Substitutions in a minibinder directed at ribosomal protein uS2

The target was the bacterial small ribosomal subunit protein uS2.

Target sequence: MPRIPTLLELLQAGVHFGHRVSRRHPKTDQFIFGARNGIHIIDLNKTMSRLKETLESVSDIAARGGVILFVGTKKQAREIVKKAALDCGMPYVTSRWLGGTLTNYNEVFGMIKRYNELKEERDTGKLSKYTKKEQSRFIRFLEDTEEKVGGITDMKRPPDALFVIDIKKERTAVREANTKGIPVIALIDTNVNPDLIAHGIPSNDDAVKTIDLMTRLVAEAVKEGKERRGQEQAGEERQPEQQKQPAAAGSGA

Starting binder sequence: DDWAPSYLSKKEIRYLRVIYELAELVVEKGVVKSEDELLALFYDLVFNYNEEEVKRMVEEVKEKYQ

Modelled complex:
Amino acid sequence: MPRIPTLLELLQAGVHFGHRVSRRHPKTDQFIFGARNGIHIIDLNKTMSRLKETLESVSDIAARGGVILFVGTKKQAREIVKKAALDCGMPYVTSRWLGGTLTNYNEVFGMIKRYNELKEERDTGKLSKYTKKEQSRFIRFLEDTEEKVGGITDMKRPPDALFVIDIKKERTAVREANTKGIPVIALIDTNVNPDLIAHGIPSNDDAVKTIDLMTRLVAEAVKEGKERRGQEQAGEERQPEQQKQPAAAGSGA
Amino acid sequence: DDWAPSYLSKKEIRYLRVIYELAELVVEKGVVKSEDELLALFYDLVFNYNEEEVKRMVEEVKEKYQ
Repeated sequence: MPRIPTLLELLQAGVHFGHRVSRRHPKTDQFIFGARNGIHIIDLNKTMSRLKETLESVSDIAARGGVILFVGTKKQAREIVKKAALDCGMPYVTSRWLGGTLTNYNEVFGMIKRYNELKEERDTGKLSKYTKKEQSRFIRFLEDTEEKVGGITDMKRPPDALFVIDIKKERTAVREANTKGIPVIALIDTNVNPDLIAHGIPSNDDAVKTIDLMTRLVAEAVKEGKERRGQEQAGEERQPEQQKQPAAAGSGA
Repeated sequence: DDWAPSYLSKKEIRYLRVIYELAELVVEKGVVKSEDELLALFYDLVFNYNEEEVKRMVEEVKEKYQ
């Protein structure tokens, strides 16, 4: 069972702040408690219920060996998302979403392979066989491509799910995932269409502390699921022997 | 103010800091006994009280539950 935060943790992180009432998406009414000074206030009872279900789903995906692509290109989310994804061993996109990453994966995978090959040549000193002009061009290509695909260079196949900070900001990623039947896990603020999301958490998607809390909870659920998978595989190999009782959740931070 | 979304004004942030102070205090002192009670209090503070009223509540709780 992944860790579920307390209500005080949600309040302290600012999870309950929606957007201005003028920016409301009508389908978020089910998650809104009320409005104060022109700002919607999210019903944290709905948040807690959906968060528990969502973190269990994240853990289950990881337990069956699934890959979750962490997506957050919002300025305040970039380092939080990258750090959390690396901590739980998952790919990420934090600079910008390259159109076609899911819907045209074979061409993006080709770009990743070319990137990895040239990076290997640079790192082993083999670029010296090229002219100075060519070396400069290859180094620029590596730098530019790192920004686009640096977080997915080890992703050998399309992900099994996305985790998205702001589904309006990442609308291209969400559209591609839906086109490919890849479930989206996301924060649902009051200004977004919740019908596009398989596992939506009613939550602010702007405050740094909210993004940090939610992203870390998802990463912790991934680690818990991976821990379950490792123990199930060990139990299958030693089926005549007793099962070991593992820790329910991995150590965070 | 890492808890504050970018579209909150400085005045709104100042007001909400006082509400958070009270919420944390009532949890610390055991005045609130359940998460449902905490949430009901939080929404009541946000919707029905101004900054000065909440400041007075903070001081009252500090005095009563030293």

All structures and binding outcomes described here were computed, and none was measured experimentally.

1. The first candidate carried Y20Q in binder helix 1, where tyrosine had contacted target L11 and H16 and hydrogen-bonded to the L11 backbone. It was predicted to bind more tightly and became the parent sequence, the basis for further substitutions. Glutamine retained the L11 packing, while binder W3 took over the backbone hydrogen bond, perhaps because the smaller neighbor left it room.

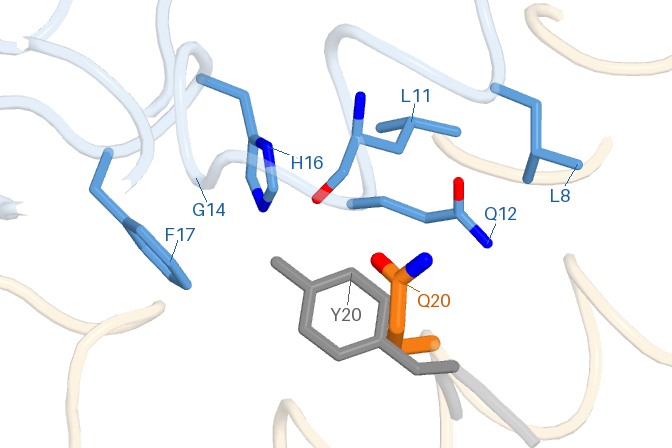
Y20Q near target L11, Q12 and H16, with the old side chain gray, the new one orange and target residues blue. Throughout, dashed lines are the polar contacts of just the one model drawn; a bond that most other predictions lack is treated as absent in the text.

2. L8V+E35D shortened a loop leucine lying against target F17 and I39, and a helix 2 glutamate touching target T6 and L7. The calculation favored the pair, and both were carried forward. Valine preserved the leucine's contacts, aspartate kept a hydrogen bond to the target L7 backbone, and binder W3 engaged more of the target. Shorter side chains may have allowed closer seating, although neither substitution was tested alone.

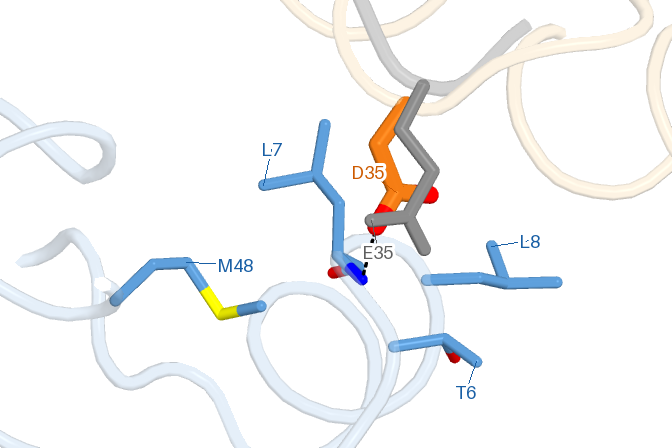
E35D beside target T6, L7 and L8.

3. Y15H+Q20Y+V58I replaced a tyrosine resting on target R36, a glutamine against target L11 and Q12, and a helix 3 valine without lasting target contact. The predicted effect was negative. Histidine only grazed R36, and Y20 reclaimed the L11 backbone hydrogen bond from binder W3. Either change might have contributed.

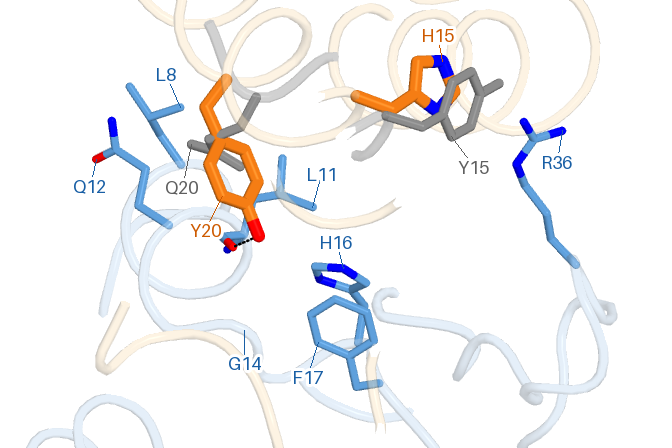
Q20Y and Y15H with target L11, Q12, H16 and R36.

4. Y15H alone altered the ring lying against target R36. This candidate was expected to be a weaker binder than the parent sequence. Histidine still met the arginine, but tyrosine's larger aromatic face probably suited the positively charged guanidinium group better.

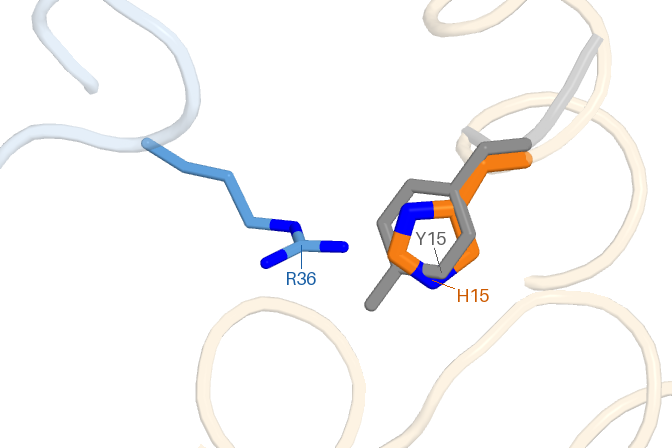
Y15H next to target R36.

5. F47Y added a hydroxyl to a helix 2 ring seated against target F33, G34, A35 and I41. Binding was predicted to be much weaker. Tyrosine formed a hydrogen bond to the A35 backbone but lost I41, suggesting that accommodating a polar group pulled the ring out of its hydrophobic seat.

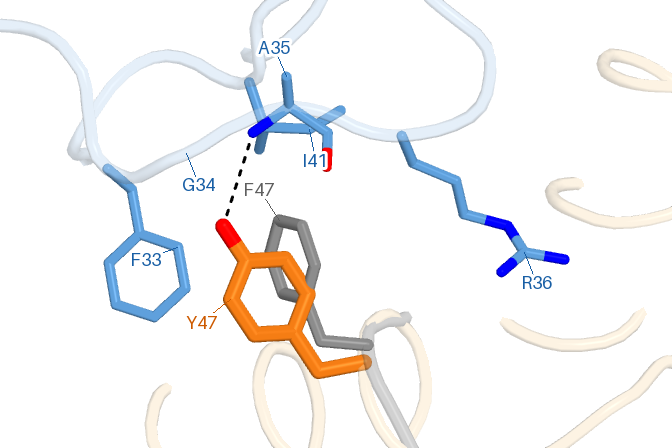
F47Y among target F33, G34, A35 and I41.

6. The next candidate was W3F+D36H+L38V. Binder W3 had hydrogen-bonded to the backbone of target L11 and Q12 and touched A13, G14, H16 and F17; binder D36 had brushed target N45, and L38 had covered target L7, L8 and L11. The calculation strongly disfavored the combination. Phenylalanine, lacking the indole NH, lost both hydrogen bonds, valine scarcely reached the leucines, and histidine remained peripheral. The losses at positions 3 and 38 were both plausible causes.

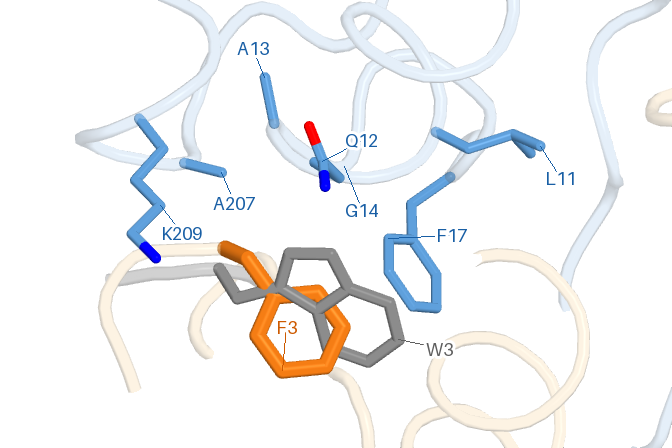
W3F near target L11, Q12, G14, F17 and K209.

7. P5F replaced a loop proline nestled against target F17, N204 and D206. It was expected to reduce affinity substantially. Phenylalanine touched target F17, D206 and A207, but binder D2 lost its backbone hydrogen bonds to target V208 and K209. Proline's rigidity may have held the N-terminal loop in position for that pairing.

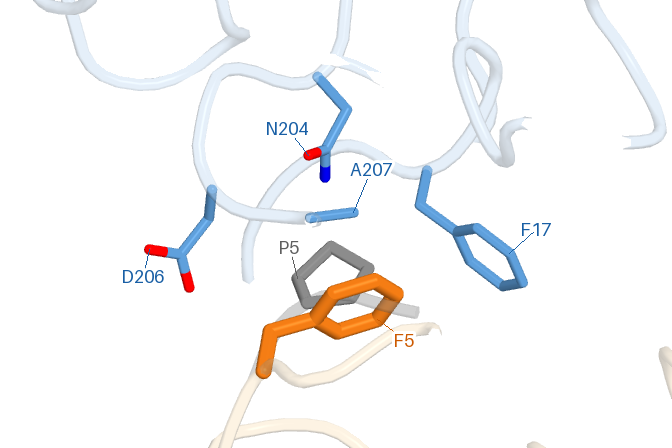
P5F with target F17, N204, D206 and A207.

8. D36Q+L38F+L39I changed helix 2, where D36 had skimmed target N45, L38 had met target L7, L8 and L11, and L39 had met target L7, L44 and N45. The predicted effect was strongly negative. The new residues kept the same partners, so their contacts offered little explanation. Binder D35 did lose its hydrogen bond to target L7, possibly because altered side-chain shapes displaced the helix.

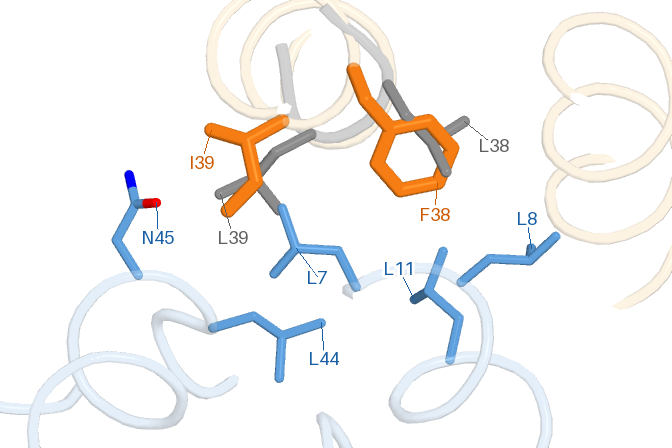
L38F and L39I facing target L7, L8, L11, L44 and N45.

9. N50T+V54I involved a loop residue and a helix 3 residue, neither in sustained contact with the target. The candidate was predicted to bind more weakly. Neither replacement engaged the target, and although contacts shifted elsewhere, the cause remained unclear.

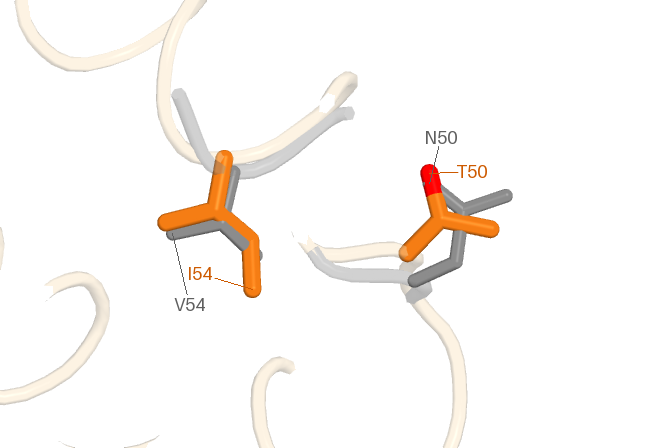
N50T and V54I, with no target residue close enough to draw.

10. Y15H+Q20Y revisited the tyrosine on target R36 and the glutamine on target L11 and Q12. The pair was disfavored by the calculation. As in candidate 3, histidine hardly reached R36 and binder W3 lost its hydrogen bonds, showing that V58I was not needed for these changes.

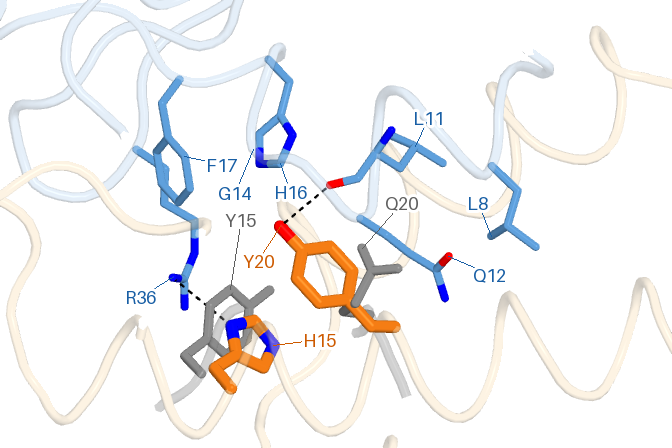
Q20Y and Y15H alongside target L11, Q12, H16 and R36.

11. V8Y enlarged the loop residue in contact with target F17 and I39. A much weaker binder was expected. Tyrosine retained both contacts and added a hydrogen bond to the target G18 backbone, but binder W3 lost its bonds to target L11 and Q12. The added bulk may have disturbed the loop's fit.

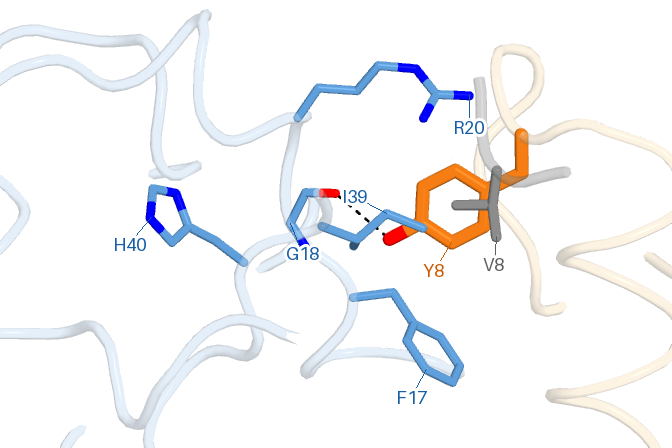
V8Y beside target F17, G18 and I39.

12. D2Y+F47D replaced the aspartate paired with the backbone of target V208 and K209, and the phenylalanine on target F33, G34, A35 and I41. These substitutions were expected to reduce affinity sharply. Y2 maintained the backbone pairing, whereas D47 made only glancing contact with target F33 and R36. Placing a charge at a hydrophobic patch was the likelier cause, though it was not isolated.

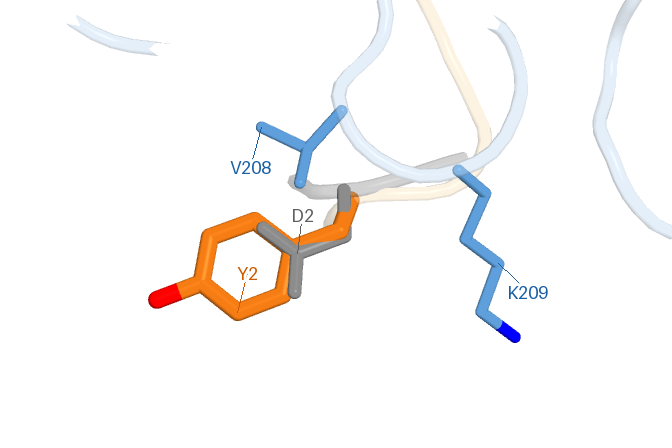
D2Y next to target V208 and K209.

13. L16Y+R17A+Q20Y altered helix 1, where L16 had touched target F17, R17 had sat near the likewise positive target K209, and Q20 had contacted target L11 and Q12. The combination was expected to enhance affinity and became the parent sequence. Y16 reached target H16 as well as F17, alanine removed the like-charge pairing, and Y20 hydrogen-bonded to target H16 and the L11 backbone, while binder W3 lost its hydrogen bonds. Since earlier comparisons had favored glutamine at position 20, the gain probably depended on broader packing, relief of repulsion, or a better setting for Y20.

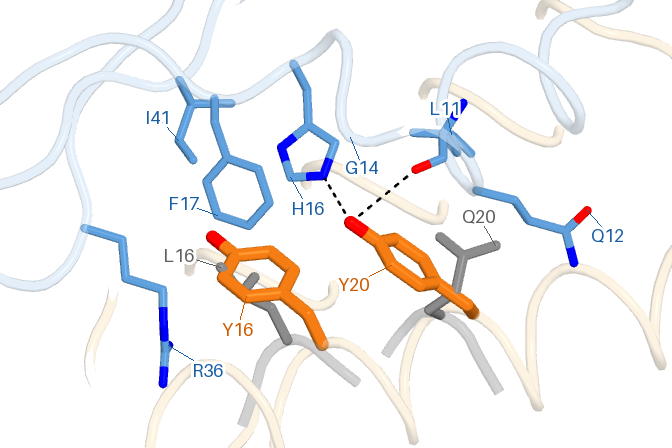
Q20Y and L16Y with target L11, Q12, H16 and F17.

14. L38V+F42H changed the leucine on target L7, L8 and L11 and the phenylalanine on target L11 and H16. Relative to the new parent sequence, this candidate was predicted to bind far more weakly. Valine retained only L8 and histidine only L11, and binder Y16 and Y20 each lost an interaction with H16. The smaller side chains probably left this largely nonpolar surface poorly covered.

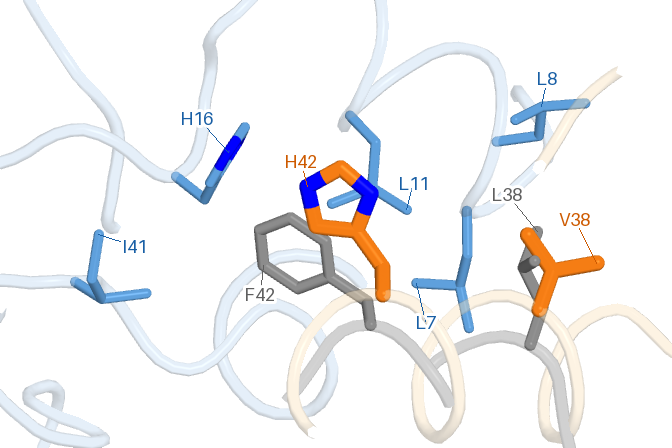
L38V and F42H facing target L7, L8, L11 and H16.

15. W3V+Y7G removed two aromatic rings from the binder loop. W3 had touched target A13, F17 and K209, while Y7 had hydrogen-bonded to target G18, H19, R20 and N204 and lain against I39 and D206. The calculation heavily disfavored the pair. Valine made no persistent contact, glycine very little, and binder D2 lost its backbone pairing, suggesting that one or both rings anchored the loop.

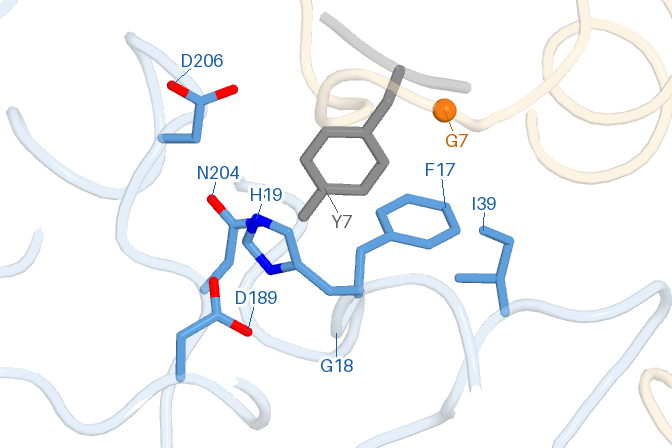
Y7G among target G18, H19, I39, N204 and D206.

Candidate 13 was the best overall. It differed from the start by L8V+L16Y+R17A+E35D, position 20 having returned to tyrosine, and was predicted to bind much more tightly, with a confidently modelled interface.

Final binder sequence: DDWAPSYVSKKEIRYYAVIYELAELVVEKGVVKSDDELLALFYDLVFNYNEEEVKRMVEEVKEKYQ

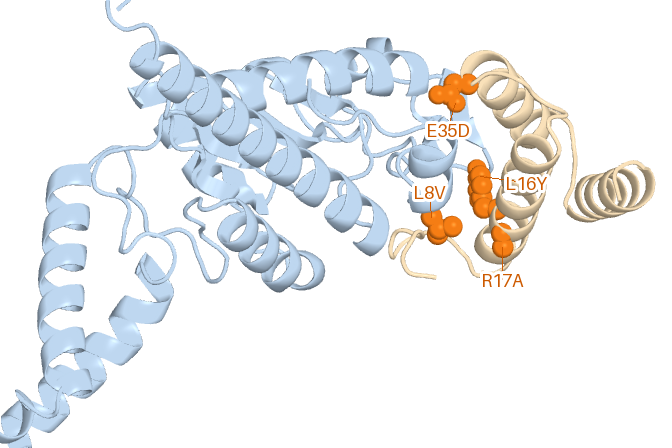
The final complex, with the target pale blue, the binder pale orange and side chains differing from the start as orange spheres.

Taken together, the predictions favored a binder loop with backbone pairing at position 2, large aromatics at 3 and 7, proline at 5 and a compact hydrophobic residue at 8. In helix 1, they favored tyrosine at 15 against target R36 and, as a set, tyrosines at 16 and 20 around target H16 with an uncharged residue at 17. In helix 2, the preferred arrangement had D35 bonded to the target L7 backbone, nonpolar L38, L39 and F42 covering the target's leucines, and F47 against target F33 and I41. Disfavored candidates put bulky rings at 5 or 8, introduced polarity at 42 or 47, resized residue 38, or trimmed the loop aromatics. A new hydrogen bond did not ensure a predicted gain when existing contacts were lost.